Side-chain replacements in a nanobody against a DUF4166 protein

The target was a DUF4166 domain-containing protein from Alphaproteobacteria.

Target sequence: MSVRKPFFKDIFGKNWDSLPTVFRVHYANCPWHDDIVRVSGIMSVWQSPLIRPLEFLFRWTKTLIPVSADQLVARVSFRTKSDRPYFWYDRTILLNDSTEMKFSSYVETVEGNQVIEWTGLGVGWHSSYSFENGRIHLQHLGYRLRIGRVDLPLPVSWLIGKPAAWEEAVSETSFRMEMVIRHPIFGRIYSYSGQFEIEEIELAE

Starting nanobody, numbered sequentially rather than by an antibody scheme: QLQLVESGGGLVQAGGSMRLSCAASRNADFVYMGWHRQAPGKQRELVAKILLTSITYADSVKGRFTISRDNTKNTVYLQMNSLKVEDTAVYYCAAIALETLQRYWGQGTQVTVSS

In silico complex, binder last:
Amino acid sequence: MSVRKPFFKDIFGKNWDSLPTVFRVHYANCPWHDDIVRVSGIMSVWQSPLIRPLEFLFRWTKTLIPVSADQLVARVSFRTKSDRPYFWYDRTILLNDSTEMKFSSYVETVEGNQVIEWTGLGVGWHSSYSFENGRIHLQHLGYRLRIGRVDLPLPVSWLIGKPAAWEEAVSETSFRMEMVIRHPIFGRIYSYSGQFEIEEIELAE
Amino acid sequence: QLQLVESGGGLVQAGGSMRLSCAASRNADFVYMGWHRQAPGKQRELVAKILLTSITYADSVKGRFTISRDNTKNTVYLQMNSLKVEDTAVYYCAAIALETLQRYWGQGTQVTVSS
Repeated sequence: MSVRKPFFKDIFGKNWDSLPTVFRVHYANCPWHDDIVRVSGIMSVWQSPLIRPLEFLFRWTKTLIPVSADQLVARVSFRTKSDRPYFWYDRTILLNDSTEMKFSSYVETVEGNQVIEWTGLGVGWHSSYSFENGRIHLQHLGYRLRIGRVDLPLPVSWLIGKPAAWEEAVSETSFRMEMVIRHPIFGRIYSYSGQFEIEEIELAE
Repeated sequence: QLQLVESGGGLVQAGGSMRLSCAASRNADFVYMGWHRQAPGKQRELVAKILLTSITYADSVKGRFTISRDNTKNTVYLQMNSLKVEDTAVYYCAAIALETLQRYWGQGTQVTVSS
């Protein structure tokens, strides 16, 4: 049998054992095993008027939630698979018109505490994880483009902004989070925040 | 190595009650403790679970069964009331320990409900 090691254990390093319970569960999935952890919650999304003409692009590419709204129902499945080394985010957002938007991405490790989260169009967010003062922080390191088997730097941070995110435990079963994209000229152009509850844990034997 | 030991099974008449217990062989912080069952010729199904602080029951047992936990003994209980013949199955305890993030199963205990 494959040895079980959480995908994020080395990412958090010495801080892994001191993480709040909700995050040890949230990040529990082990690569090379069929693990699923599900959370659900309520999100609010804000976007600057400057980027509203791009909503069709966000919807078409499934890269960002393409609305400004409060009280959106969101479900996220964290998944690992027995035949892959990745950590998947499968997001379902119930929009105000009762349609569902689904976003899938996968995370792979780079080195140390660094990862790349890949979306469906081969665009990756290179970021680092840390845990300080009760918060998990995701810091922007750049964008990447994957074409076939080739990963290239994609130097567009100056154009599309720099994401940052954080998560904080609210209880043993719930956490809150925020993601903000800041443009070097226009400041905050996009953000979402939410609070989520762990609803399912299905770890393989 | 962590082991789960079930007890409390046996034969009971329809309409009766029975309490199952499952004790862990050592102390651990459990993020999941629950009961599953498997009737002859059927697939294993969830009966009741405690996921962190949330309790969930299968529709077929809601209102009749109660799951509870004794944190001082790392023990989970299943109180089964108003038992029906269709509740006849092998009942398995399951748990996930925070330390290992692995699922553990007990050996199972037979529950037989006679009419």

All structures and binding changes here were predicted by a computer model, not measured.

The first mutant was V31P+T53G. The binder's V31, in CDR1, rested against target V25 and I201, while T53, in CDR2, grazed target T173. Following these replacements, the complex showed about the same predicted binding, so the starting design stayed. Proline kept V25 but lost I201, and glycine made no lasting contact, suggesting that the lost contacts mattered little.

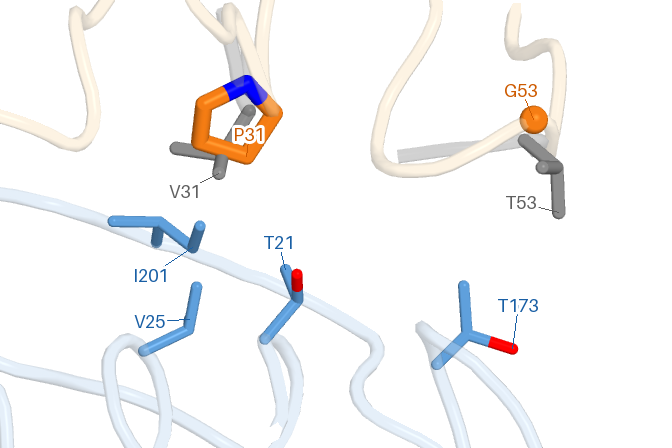
V31P+T53G, with old side chains in gray, new ones in orange, and target T21, V25, T173 and I201 in blue. The close-ups each come from a single predicted structure, whose polar contacts are dashed; the description keeps to bonds found in a majority of the models.

Next came L101T in CDR3, where leucine touched target A28 and hydrogen-bonded through its backbone to target R4. The predicted effect on binding was highly favorable, making this the best design so far. Threonine kept both contacts and added target P6 and C30. Elsewhere, binder Y32 met target I201 and binder R103 formed a salt bridge with target E202, while binder K49 lost its bridge to target E200. Threonine may have let the loop settle more comfortably than leucine did.

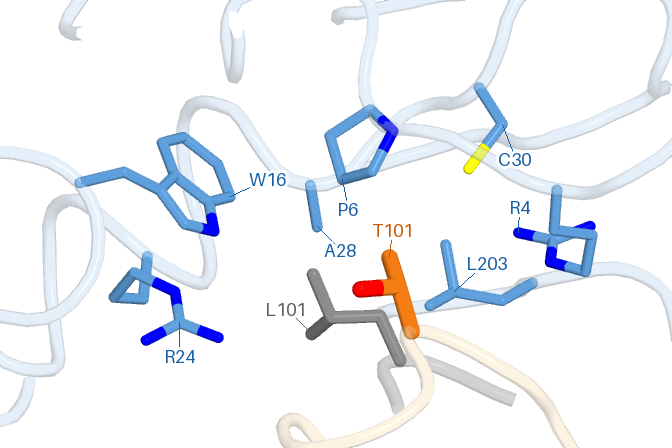
L101T among target residues including R4, P6, A28 and C30.

S54T+R103T changed a CDR2 serine with no stable contact and the CDR3 arginine paired with target E202. This mutant was predicted to associate more readily than the best design so far, and both replacements were kept. T54 brushed target T173 and E197, and T103 hydrogen-bonded to the backbone of target L203 and A204. Binder L51 and L52 gained packing, though W105 lost a hydrogen bond. The backbone bonds may have outweighed the salt bridge, but neither replacement was tested alone.

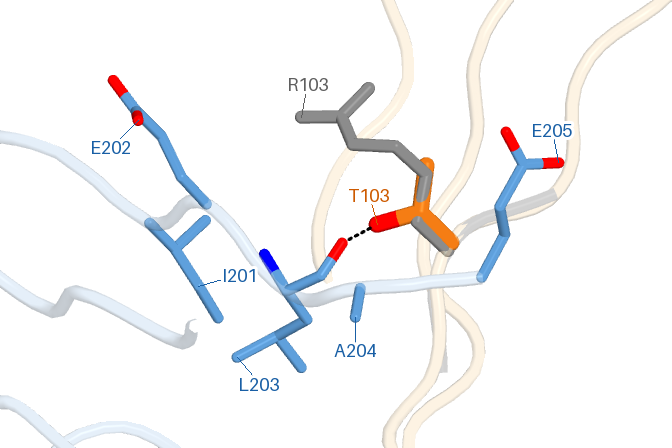
R103T beside the target stretch from I201 to E205.

K49T replaced a CDR2 lysine that hydrogen-bonded to the backbone of target E199. The change sharply decreased the binder's predicted affinity and was dropped. The model could not place this mutant reliably, so its contacts are unknown. Threonine was perhaps too short to make the same bond, and it removed a positive charge near the acidic E199 and E200.

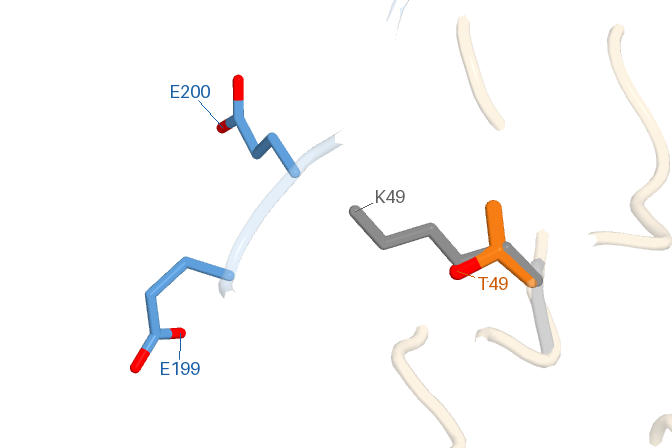
K49T overlaid on the earlier design's pose, near target E199 and E200.

T103E altered the CDR3 threonine bonded to the backbone of target L203 and A204. With glutamate in place, the binder was expected to bind far worse, so threonine stayed. E103 lay against both residues and bonded to the A204 backbone, but the L203 bond disappeared, and binder L51 and L52 lost touch with target I198. A negative charge probably sat poorly between target E202 and E205.

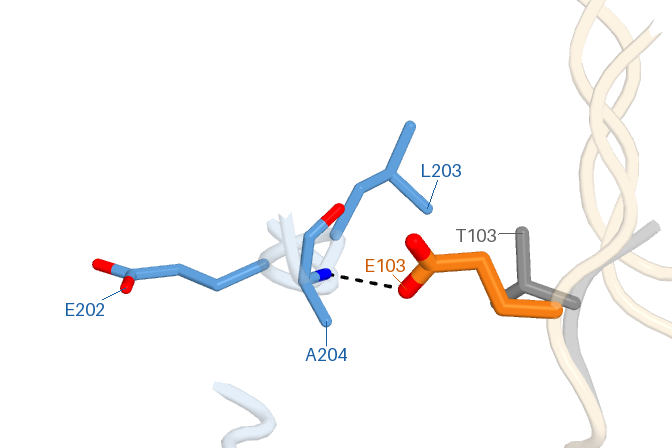
T103E with target E202, L203 and A204.

I96T+T101I involved two CDR3 residues: I96 pressed against target I201 and L203, and T101 contacted target R4, P6 and A28. Following the pair, the modelled complex showed impaired binding, and neither was kept. T96 only skimmed its partners, while I101 retained just A28. A smaller, polar residue at 96 may have weakened the hydrophobic packing, although this mutant alone could not separate the two effects.

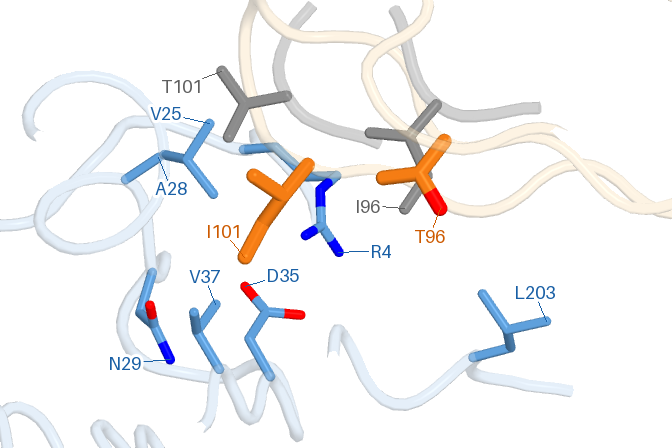
I96T+T101I among target residues including R4, V25, A28 and L203.

L52F enlarged a CDR2 leucine nestled against target V25, T173 and I198. The computed effect on binding was unfavorable, and leucine remained. Phenylalanine reached the same three residues, but binder V31, Y32 and L51 lost their respective contacts with target V25, I201 and I198. The larger ring seems to have fitted at its neighbors' expense.

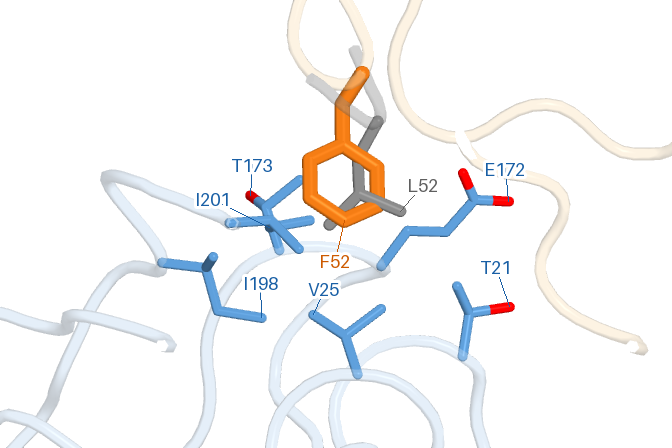
L52F with target residues including V25, T173, I198 and I201.

L52W+L98Q changed that same leucine along with L98 in CDR3, which leaned on target R24 and bonded to it through the backbone. The mutant was predicted to associate much less readily than the best design so far and was set aside. No trustworthy bound arrangement emerged. Crowding by tryptophan would agree with the phenylalanine result, but losing leucine's packing on R24 could also have contributed.

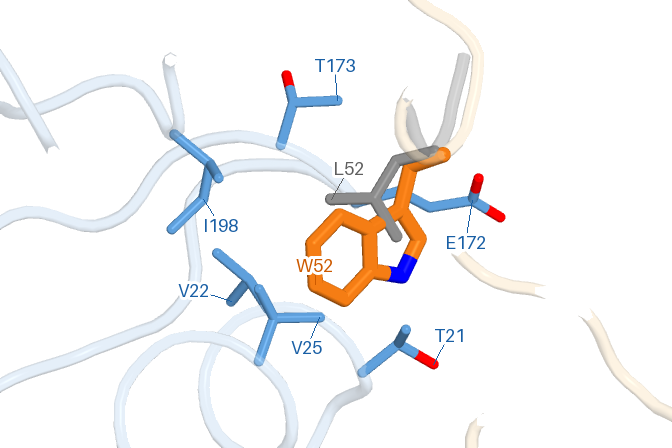
L52W superimposed on the earlier design's pose, near target residues including V25, T173 and I198.

Y32N replaced a CDR1 tyrosine that lay against target I201. This change decreased predicted affinity and was not carried forward. Asparagine still touched I201, and binder K49 regained its salt bridge to target E200, but binder L51 lost target I198. A small polar amide was probably a poorer partner for isoleucine than a broad aromatic ring.

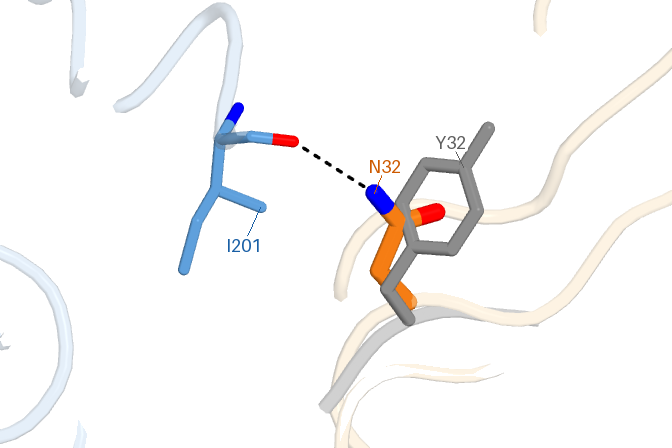
Y32N next to target I201.

Q102Y exchanged a CDR3 glutamine resting on target R4. With tyrosine there, the binder was expected to bind much worse, so glutamine was retained. The ring kept R4 and reached target E205, while binder T103 lost its backbone-to-backbone bond with target A204. The added bulk may have disturbed that pairing, though the contacts hardly explain so large a drop.

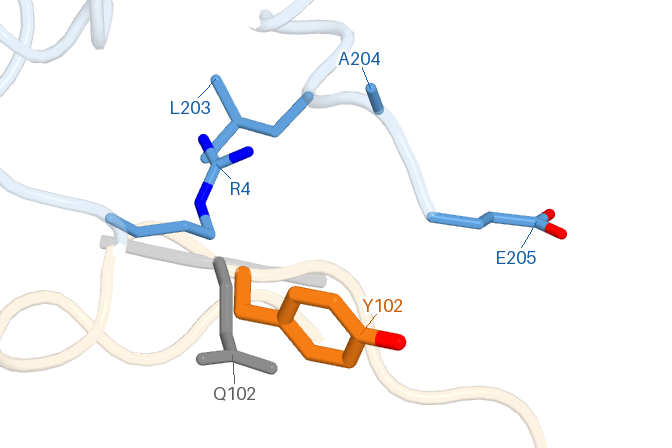
Q102Y with target R4, L203, A204 and E205.

T101I was then tried alone, replacing the threonine that touched target R4, P6 and A28. Afterward, the complex showed essentially unchanged predicted binding, and the best design so far stood. Isoleucine kept R4 and A28 and traded P6 for target C30 and L203, while binder T103 lost both hydrogen bonds. Gains and losses may have cancelled. This result also points to I96T as the likelier liability in I96T+T101I.

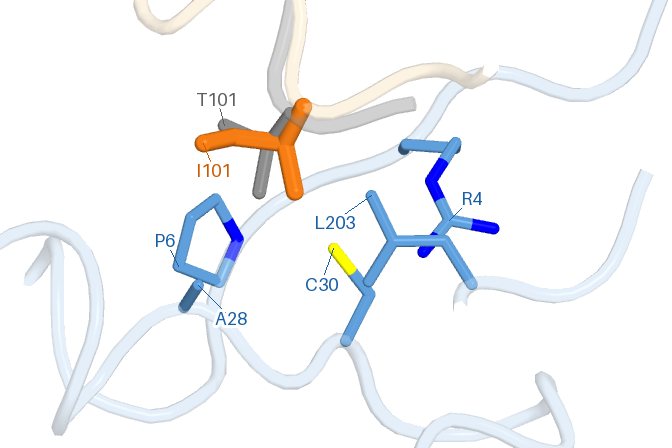
T101I with target R4, P6, A28, C30 and L203.

I96L+T103D changed the CDR3 isoleucine lying on target I201 and L203 and the threonine bonded to the target backbone at L203 and A204. The predicted effect was strongly unfavorable for binding, and both were discarded. The model gave no dependable pose. Aspartate may have met the same repulsion proposed for glutamate at 103, although leucine's different shape at 96 could share the blame.

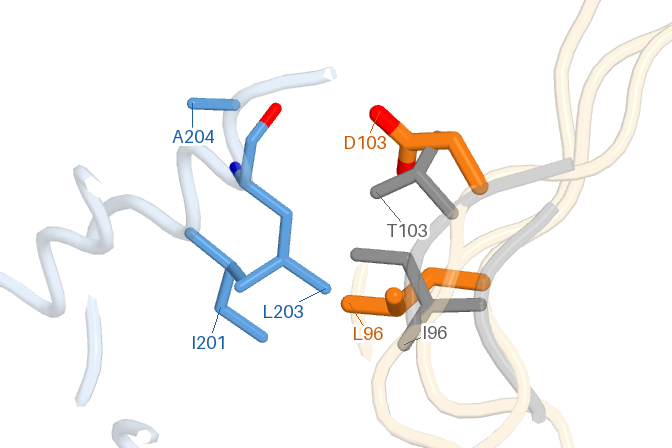
I96L+T103D laid over the earlier design's pose, with target I201, L203 and A204.

T101F again replaced the CDR3 threonine that bonded to target R4 and touched P6 and A28. This mutant was predicted to associate more readily and became the best design so far. Phenylalanine preserved the backbone bond and spread across target A28, N29, D35, V37 and I201. Binder Y32 shifted from target I201 to L203, joined there by framework H36, and framework R44 formed a salt bridge with target E205. The ring's wider coverage and these additions probably outweighed the hydrogen bonds lost at binder L98 and T103.

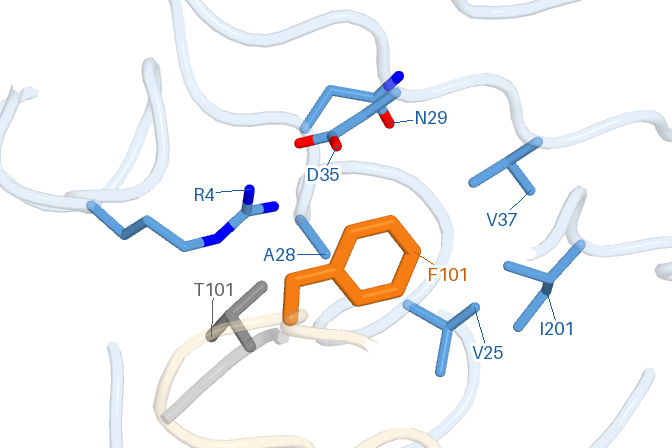
T101F among target residues including A28, N29, D35, V37 and I201.

T53V swapped a CDR2 threonine in glancing contact with target E172 and T173. The change left predicted affinity about the same and was not adopted. Valine, similar in shape, touched the same pair just as lightly, so the threonine hydroxyl apparently contributed little.

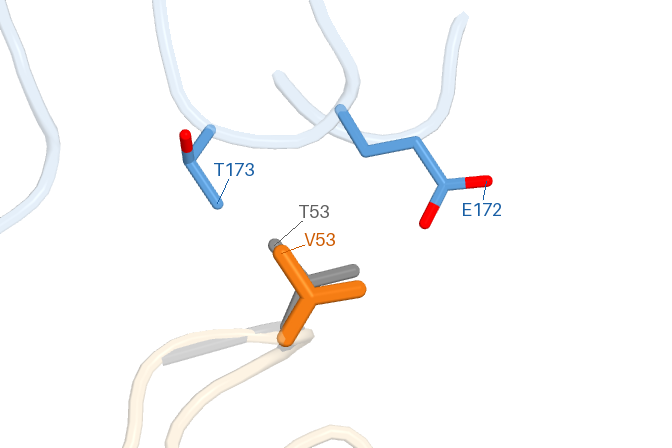
T53V beside target E172 and T173.

V31E replaced the CDR1 valine that sat against target V25. With glutamate in place, the binder was expected to bind far worse, and valine stayed. The mutant could not be positioned with confidence. Since proline had been tolerated here in an earlier pair, the likely problem was placing a longer, charged side chain against a hydrophobic patch.

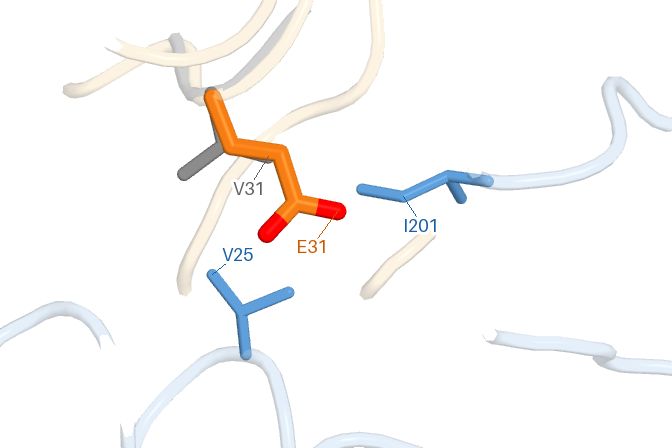
V31E overlaid on the earlier design's pose, near target V25 and I201.

F101Q replaced the CDR3 ring spanning target A28, N29, D35, V37 and I201. Following this replacement, the complex showed weaker predicted binding, so phenylalanine was kept. Glutamine held the backbone bond to target R4 but packed only against A28, supporting the idea that the ring's advantage came from the surface it covered.

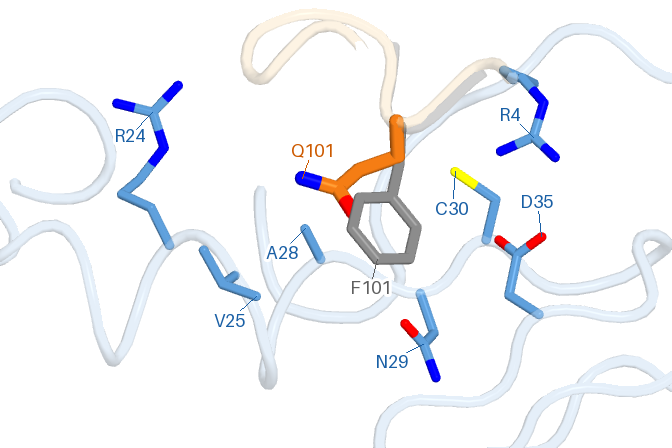
F101Q with target residues including R4, A28, N29 and D35.

The best design overall carried S54T+L101F+R103T and was predicted to bind far better than the start, with a confidently modelled interface.

Final sequence: QLQLVESGGGLVQAGGSMRLSCAASRNADFVYMGWHRQAPGKQRELVAKILLTTITYADSVKGRFTISRDNTKNTVYLQMNSLKVEDTAVYYCAAIALETFQTYWGQGTQVTVSS

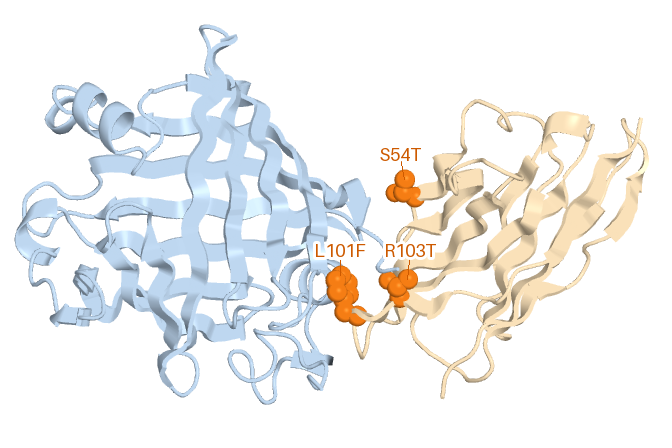
The final complex, with the target in pale blue, the binder in pale orange, and the side chains of S54T+L101F+R103T as orange spheres.

The predictions favor a binder that covers the target's hydrophobic V25, I201 and L203 with nonpolar or aromatic side chains: valine at 31, tyrosine at 32, leucine at 52 and isoleucine at 96. At binder position 101, they favor phenylalanine reaching across target A28 and V37, with threonine and isoleucine as lesser options. Along the target's acidic final stretch, they favor lysine at binder position 49 and, at 103, a neutral threonine that can hydrogen-bond to the target backbone. Binder position 53 appears permissive.

The same predictions argue against acidic residues at binder positions 31 and 103, bulky rings at 52 and 102, and small polar substitutes at 32, 49 and probably 96. They favor added bulk where it covers more of the target, as at 101, but not where it merely repeats existing contacts and unsettles its neighbors.